A phenylalanine in a loop of a bacterial thioredoxin family protein, our target, lies against three nonpolar side chains of the starting nanobody. Every structure and outcome discussed here is computed, not measured.

The target sequence: MPEEETGPVIKILGPGCPNCRRLEELVMEVLAELNLAVAVETVKDINEIAAHGVFGTPALIINKEIKVMGKVPGREALKEWLSGLHA

The starting nanobody: QVQLQQSGGGLVQAGGSLRLSCAASGRSFSTRPMGWFRQAPGKEREFVGGIGPGNGRTTYADSVRGRFTISRDDAKATVYLQMNSLKPEDTAVYYCATVEDELYYYYENVYIIWGQGTQVTVSS

A model of the two together, with the target as the first chain:
């Protein structure tokens, strides 16, 4: 049986574009600010990105929900979303 | 060039179901992501969901997750949106979408090709 409780909480989809790097950096900065240790997966392979059916990069997925596509979110919005990960 | 022709839509009571179809012309349907967007009156067009080529992995917006299902039939070059448990707030013009060039996935400037739009109206 696949494990339902393991796997990345956060996925960043993007092939390494400037905004993709900005999103990665922002996520790590906010996680550090919140002192939150959660798994982050970065998907850079174009076939895997396409397999997700998204229409822009970077794309940010948190708890299997897409939060942004084709843009970098504001820091406050990202903090709000990531703060919700405290169980 | 890829062109998208939509069909389906109409008026349905809250709680009801509809299925939208979108047929693509042109090459490389099976290697392209397909998706659905919607635009309610006075609002910006918003992403509803998408389906990748190959294994058909799907991604959905929060507001429709669990109620809408996207599928594709590569032999018919057609993508579908099955909408269940419809709510009045689902009322919108629905647009089928794909990308102009599958290689543009690498870059932030994805150029989207749109269908003509299909009205869905959900009465309460």
């Amino acid at each position: 049986m696949p494990e339902e409780e393991t796997g990345p909480v956060i996925k960043i989809l993007g092939p390494g574009c400037p905004n993709c790097r900005r999103l990665e950096e922002l996520v790590m900065e906010v996680l550090a600010e919140l002192n939150l240790a959660v798994a982050v997966e970065t998907v850079k392979d174009i076939n895997e990105i396409a397999a997700h059916g998204v229409f822009g990069t970077p794309a940010l997925i948190i708890n299997k929900e897409i939060k942004v596509m084709g843009k970098v979110p504001g820091r406050e919005a990202l903090k709000e979303w990531l703060s919700g990960l405290h169980a | 060039q890829v062109q998208l022709q939509q069909s389906g839509g109409g008026l349905v009571q809250a709680g009801g179901s509809l299925r939208l179809s979108c047929a693509a012309s042109g090459r490389s349907f099976s290697t392209r992501p397909m998706g659905w967007f919607r635009q309610a009156p006075g609002k910006e067009r918003e992403f509803v969901g998408g389906i990748g080529p190959g294994n058909g992995r799907t991604t959905y917006a929060d507001s429709v997750r669990g109620r809408f299902t996207i599928s594709r039939d590569d032999a018919k070059a057609t993508v579908y949106l099955q909408m269940n448990s419809l709510k009045p707030e689902d009322t919108a013009v629905y647009y089928c979408a794909t990308v102009e060039d599958e290689l543009y996935y690498y870059y932030e400037n994805v150029y989207i090709i749109w269908g003509q739009g299909t009205q869905v109206t959900v009465s309460s």

Numbering runs sequentially along each chain, not by an antibody scheme. Residues belong to the nanobody unless marked as the target's, and CDR1 to CDR3 are its binding loops. Each trial modifies the reference, the best design so far, and replacements carry forward only when the variant becomes the new reference.

Problem: In CDR2, Gly50 grazes target His52, Gly53 and Phe55, and Ile51 grazes target Gly53. What happens with histidine in place of Gly50 and tyrosine in place of Ile51?

Solution: The variant scores below the reference and has no reliable pose. Two added rings may crowd this close approach.

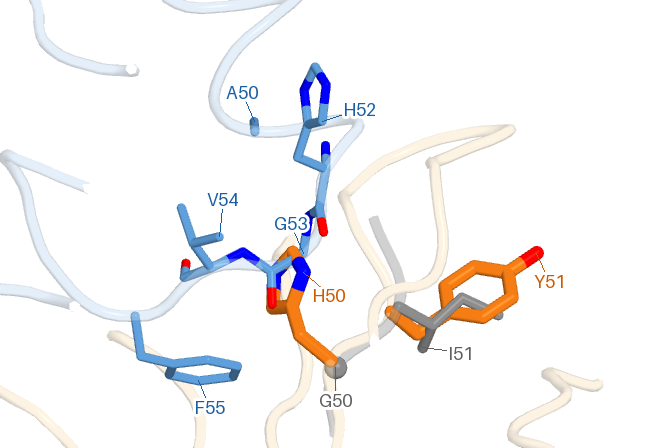
His50 and Tyr51 with target His52, Gly53 and Phe55, showing old side chains in gray, new ones in orange and target residues in blue. In every panel, a dashed line is a polar contact in that particular model; some don't hold up in repeat predictions, and the text doesn't count them.

Problem: Gly52 of CDR2 brushes target Ala50, Ala51 and Gly53, while Val99 of CDR3 rests on target Phe55. What about leucine in place of Gly52 and lysine in place of Val99?

Solution: The predicted effect is negative, and the placement is uncertain. Either bulk at 52 or a charge against the nonpolar ring could be responsible.

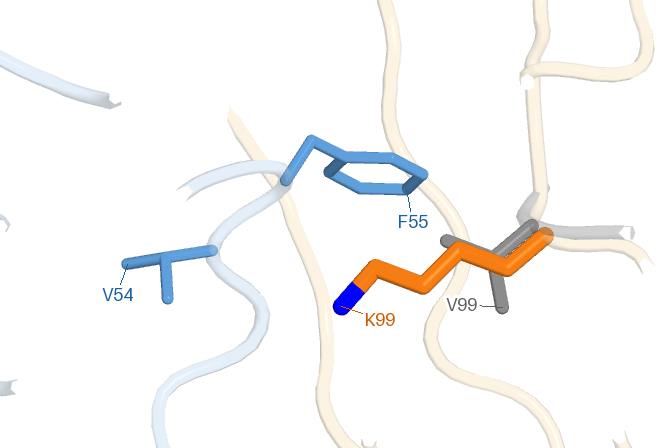
Lysine in place of Val99, with target Val54 and Phe55.

Problem: Tyr106 of CDR3 lies against target Pro15 and Ile46. How does isoleucine in place of Tyr106 fare alongside isoleucine in place of Gly52?

Solution: It scores below the reference, without a dependable pose. The loss of an aromatic surface cannot be separated from possible crowding in CDR2.

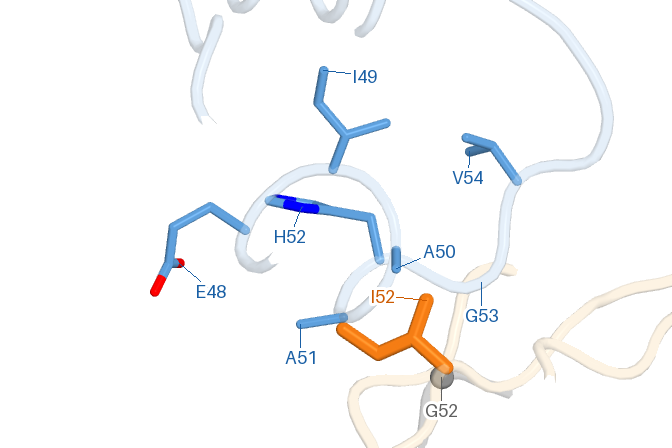
Isoleucine in place of Gly52, with target Ala50, Ala51 and Gly53.

Problem: Arg57 of CDR2 presses against and hydrogen-bonds to target His52, near the like charge of target Lys11. What follows from tyrosine in place of Arg57 and leucine in place of Gly52?

Solution: The predicted effect is negative, and no clear arrangement emerges. Any relief of charge repulsion may be outweighed by the leucine's bulk.

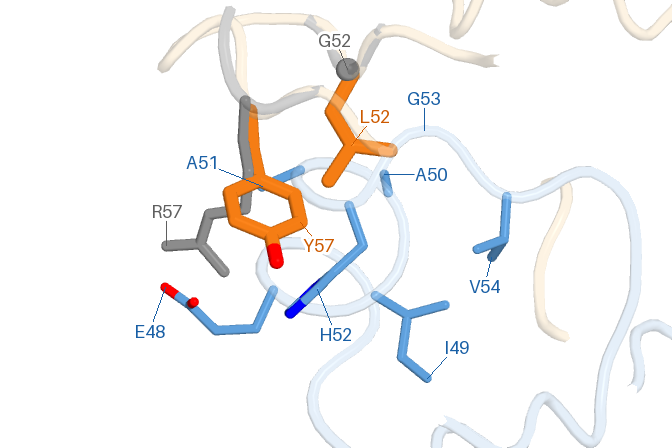
Tyr57 and Leu52 with target Ala50, Ala51 and His52.

Problem: Ile112 of CDR3 just reaches target Phe55. What if we have leucine in place of Ile112 and leucine in place of Gly52?

Solution: This trial scores below the reference, its pose unresolved. The change at 112 is conservative, so suspicion falls mainly on Leu52.

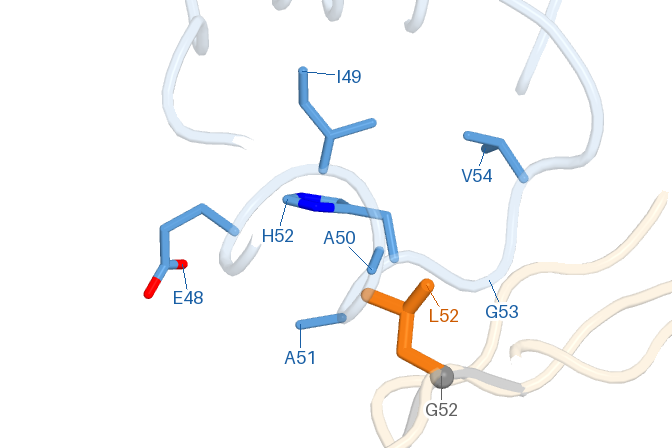
Leucine in place of Gly52, with target Ala50, Ala51 and Gly53.

Problem: Asn109 of CDR3 has no lasting target contact. What comes of proline in place of Asn109, with aspartate in place of Ile112 beside target Phe55?

Solution: The predicted effect is negative, with no trustworthy pose. Proline may distort the loop, or aspartate may be costly to strip of water beside a phenyl ring.

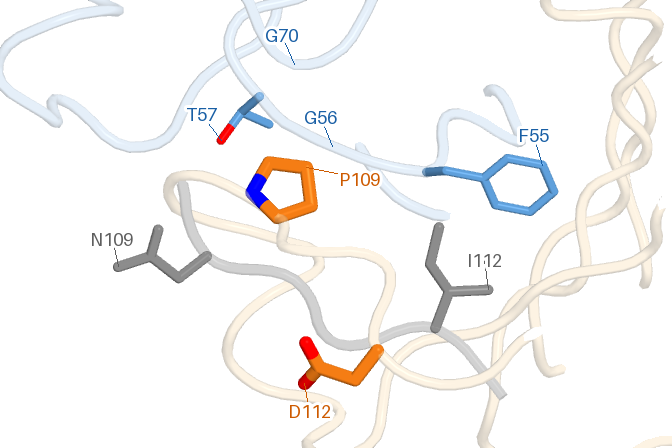
Pro109 and Asp112 with target Phe55, Gly56 and Thr57.

Problem: Thr58 of CDR2 lightly touches target His52. Where do valine in place of Thr58 and isoleucine in place of Gly52 leave the design?

Solution: It scores below the reference and cannot be placed reliably. Valine nearly matches threonine in shape, making Ile52 the likelier obstacle.

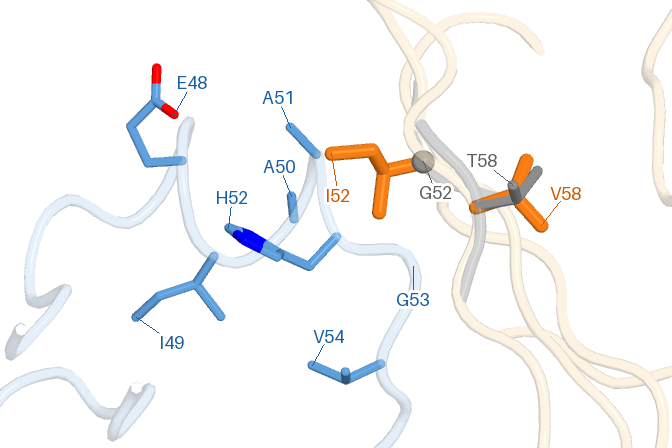
Ile52 and Val58 with target Ala51, His52 and Gly53.

Problem: Gly50 and Arg57 both meet target His52. What do arginine in place of Gly50 and histidine in place of Arg57 do?

Solution: Their predicted effect is negative, and the pose is uncertain. A long, charged side chain may not fit where glycine sits, although the change at 57 could also contribute.

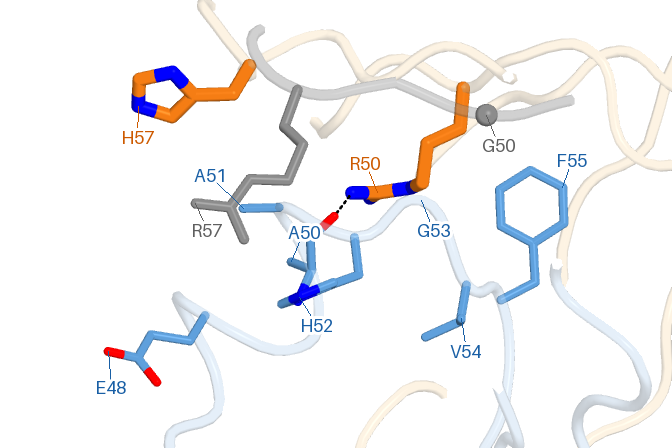
Arg50 and His57 with target His52, Gly53 and Phe55.

Problem: Glu102 of CDR3 has no steady partner, and Arg57 holds target His52 near target Lys11. What should we expect from tyrosine in place of Arg57 and leucine in place of Glu102?

Solution: The variant scores far above the reference and takes over that role. Tyr57 lies against target His52 and makes a backbone-to-backbone hydrogen bond with target Ala51. Leu102 and Pro33 pack against target Ala50, and Tyr104 hydrogen-bonds to the backbone of target Phe55, while Glu108 releases target Cys17 and Asn19.

Less repulsion and more nonpolar cover for the target's helix plausibly explain the gain, though neither replacement is isolated. Since Tyr57 is acceptable here, Leu52 looks like the liability in their earlier pairing.

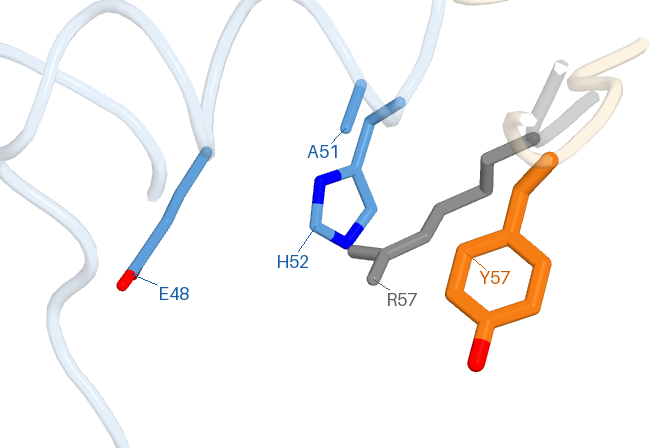
Tyrosine in place of Arg57, with target Glu48, Ala51 and His52.

Problem: Pro33 of CDR1 now rests on target Ala50 and Phe55, and Gly52 still skims the helix. What about arginine in place of Pro33 and alanine in place of Gly52?

Solution: The predicted effect is strongly negative, with no reliable pose. Arginine may disrupt a compact nonpolar contact, so we cannot tell whether alanine alone would fit.

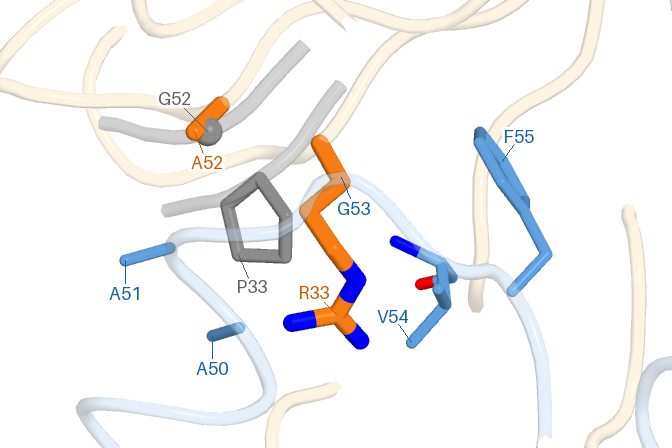
Arg33 and Ala52 with target Ala50, Ala51 and Phe55.

Problem: Thr59 of CDR2 hydrogen-bonds to the backbone of target His52 and leans on target Ile66, while Tyr107 of CDR3 has no stable contact. How do glutamine in place of Thr59 and serine in place of Tyr107 fare?

Solution: The pair scores above the reference, and both carry forward. Gln59 keeps the hydrogen bond but not the packing, and Ser107 grazes target Thr57. These contacts do not readily explain the gain.

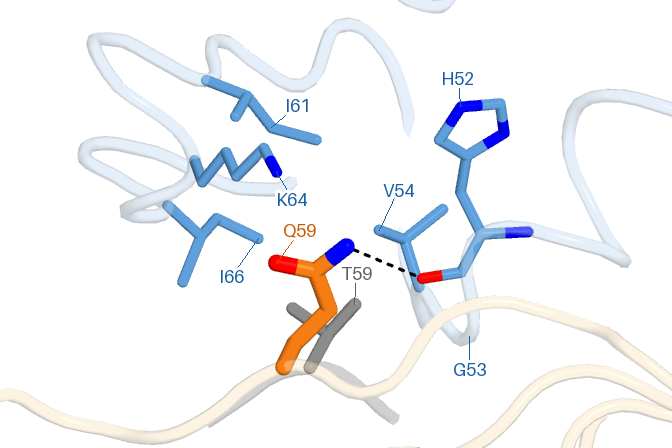
Glutamine in place of Thr59, with target His52 and Ile66.

Problem: Ser28 of CDR1 makes no consistent contact, and Val99 meets target Phe55. What results from threonine in place of Ser28 and isoleucine in place of Val99?

Solution: The predicted effect is positive, giving a new reference. Thr28 still lacks a partner, while Ile99 packs against target Phe55. Its extra carbon may fill the space better, though a contribution from Thr28 cannot be excluded.

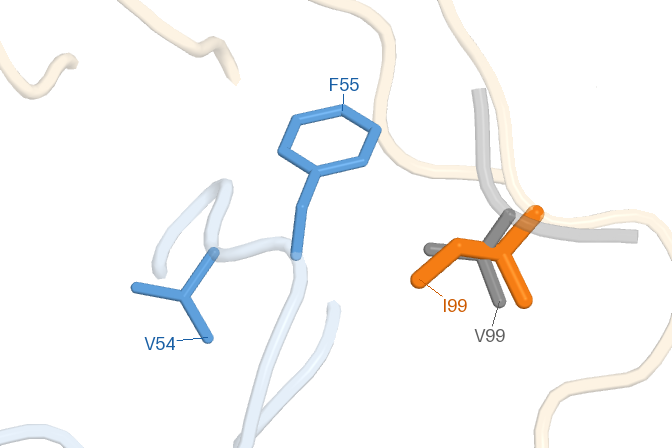
Isoleucine in place of Val99, with target Val54 and Phe55.

Problem: Tyr105 of CDR3 nestles among target Ile46, Ile49, Ala50, Val54 and Thr57. It hydrogen-bonds to the backbone of target Val54 and, through its own backbone, to target Thr57. What happens with serine in place of Tyr105, plus phenylalanine in place of Gly50 beside target Gly53 and Phe55?

Solution: The variant scores far below the reference and finds no convincing pose. Serine probably leaves a hollow, while phenylalanine may crowd a tight spot.

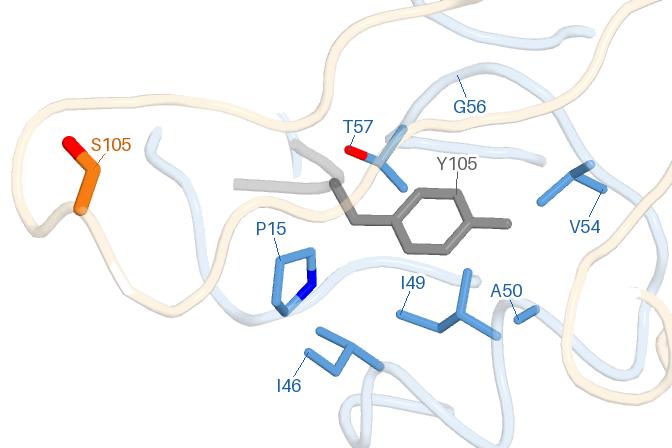
Serine in place of Tyr105, with target Ile46, Ile49 and Val54.

Problem: What about leucine in place of Tyr105 in that same niche, with leucine in place of Ile51, which brushes target Gly53?

Solution: The predicted effect is strongly negative. Leu51 keeps its light touch. Leu105 retains target Ile46, Ala50 and the backbone bond to target Thr57, but loses the other packing and the bond to target Val54. Val110 also comes off target Phe55. Nonpolar character alone seems insufficient at 105.

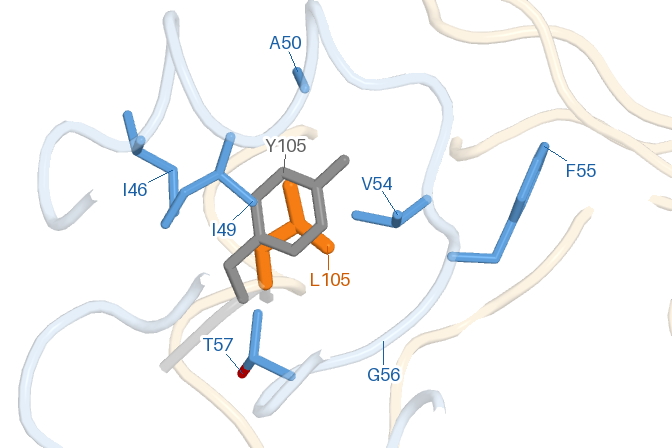
Leucine in place of Tyr105, with target Ile46, Ala50 and Thr57.

Problem: Leu102 covers target Ile46, Asn47 and Ala50, and Tyr106 meets target Pro15 and Ile46. What follows from glutamate in place of Leu102 and serine in place of Tyr106?

Solution: This trial scores far below the reference, with uncertain placement. Both replacements put polar groups where nonpolar surface covers target Ile46, which probably explains the loss.

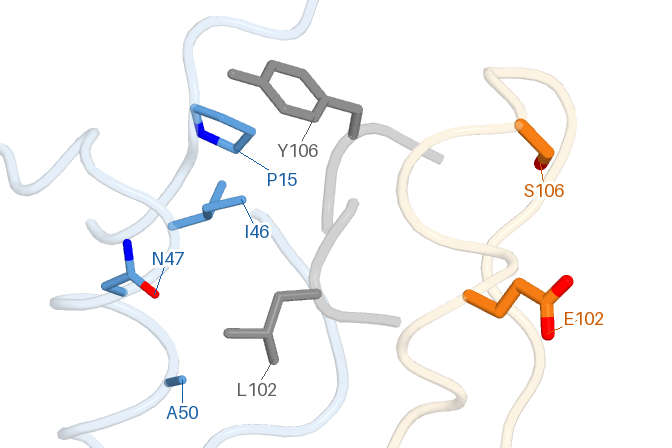
Glu102 and Ser106 with target Pro15, Ile46, Asn47 and Ala50.

Problem: Gly35 of CDR1 skims target Phe55, and Gln59 bonds to the backbone of target His52. How do leucine in place of Gly35 and tyrosine in place of Gln59 compare?

Solution: They score far below the reference, without a dependable pose. Leucine may take space that the target's ring needs, and tyrosine may forfeit the hydrogen bond.

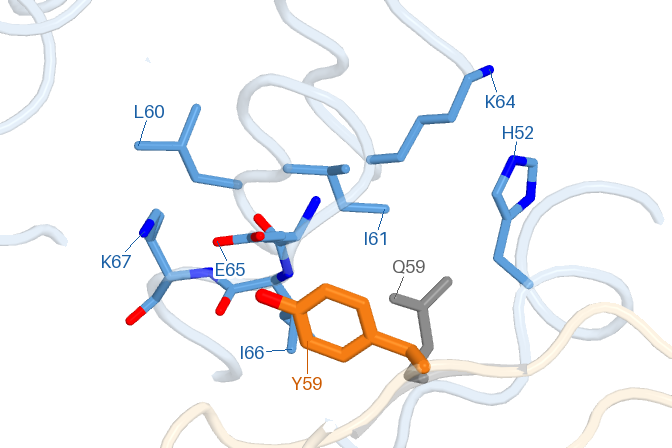
Tyrosine in place of Gln59, with target His52, Lys64 and Ile66.

Problem: Pro33 sits on target Ala50, and Gly56 of CDR2 just reaches target Ala51. What do asparagine in place of Pro33 and histidine in place of Gly56 bring?

Solution: The predicted effect is strongly negative, and the pose is unresolved. Proline restricts a backbone and glycine permits unusual turns, so either replacement could reshape its loop.

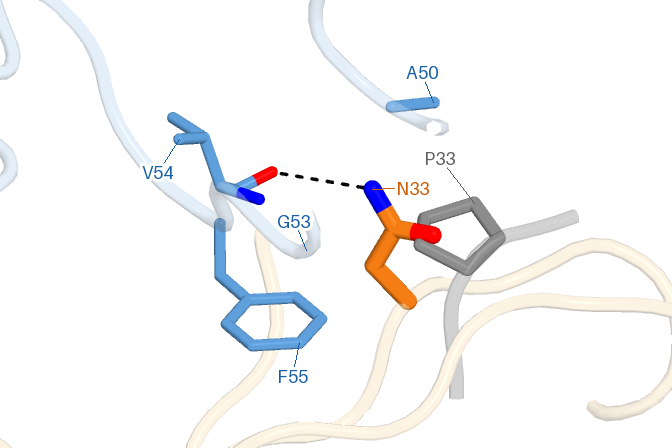
Asparagine in place of Pro33, with target Ala50 and Phe55.

Problem: Tyr57 engages target Ala51 and His52, next to where Pro33 meets target Ala50. What about tryptophan in place of Tyr57 and arginine in place of Pro33?

Solution: The design scores far below the reference, with no clear placement. Arg33 appears in two large losses, which implicates it without clearing tryptophan.

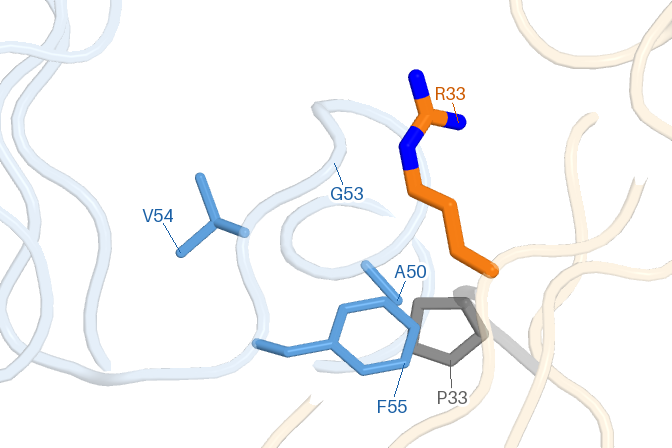
Arginine in place of Pro33, with target Ala50 and Phe55.

Problem: Tyr57 lies on target His52, and Tyr105 spans the target's helix and loop. What happens with isoleucine in place of Tyr57 and valine in place of Tyr105?

Solution: The predicted effect is negative. Ile57 preserves the packing and the backbone bond, but Val105 merely grazes target Phe55. Leu103 gains target Ile46, while Val110 leaves target Phe55. Lost contacts at 105 are the likely cost, and Leu103 may compensate enough to make the drop smaller than with Leu105.

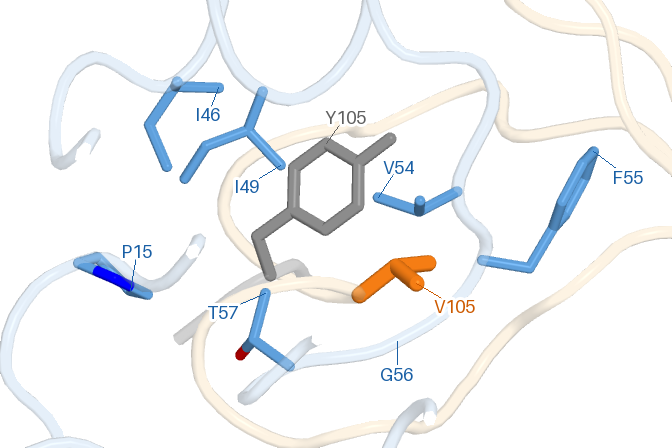
Valine in place of Tyr105, with target Ile46, Val54 and Phe55.

The best design overall carries Thr28, Tyr57, Gln59, Ile99, Leu102 and Ser107. It scores far above the start, and its interface is confidently predicted.

Its sequence: QVQLQQSGGGLVQAGGSLRLSCAASGRTFSTRPMGWFRQAPGKEREFVGGIGPGNGYTQYADSVRGRFTISRDDAKATVYLQMNSLKPEDTAVYYCATIEDLLYYYSENVYIIWGQGTQVTVSS

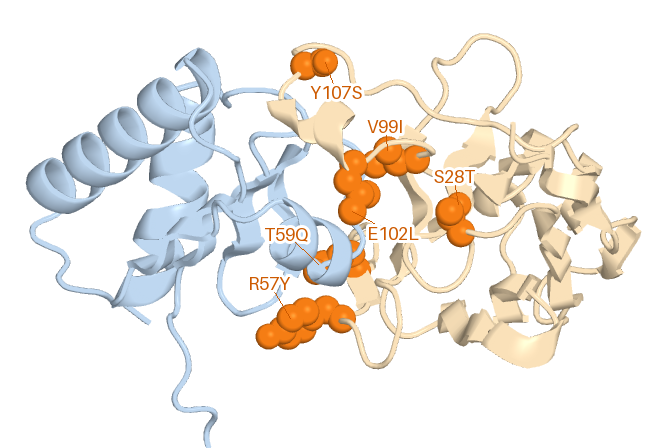
The whole final complex, with the target pale blue, the nanobody pale orange and the changed side chains as orange spheres.

What, then, does this target want? The predictions favor a nonpolar surround for target Phe55, supplied by framework Phe37 and Phe47 together with Ala97, Ile99, Val110 and Ile112. Along the target's helix from Ile46 to Ala50, they favor nonpolar cover from Pro33, Leu102 and Tyr106, and a tyrosine at 105 that both packs and hydrogen-bonds. At target His52, they favor an uncharged packing residue at 57 and a hydrogen-bonding side chain at 59.

Because the replacements come in pairs, the cautions remain inferences. The predictions favor keeping glycine at 35, 50, 52 and 56, avoiding charges beside target Phe55, and not trading Pro33 for a polar residue or the tyrosines at 105 and 106 for smaller ones.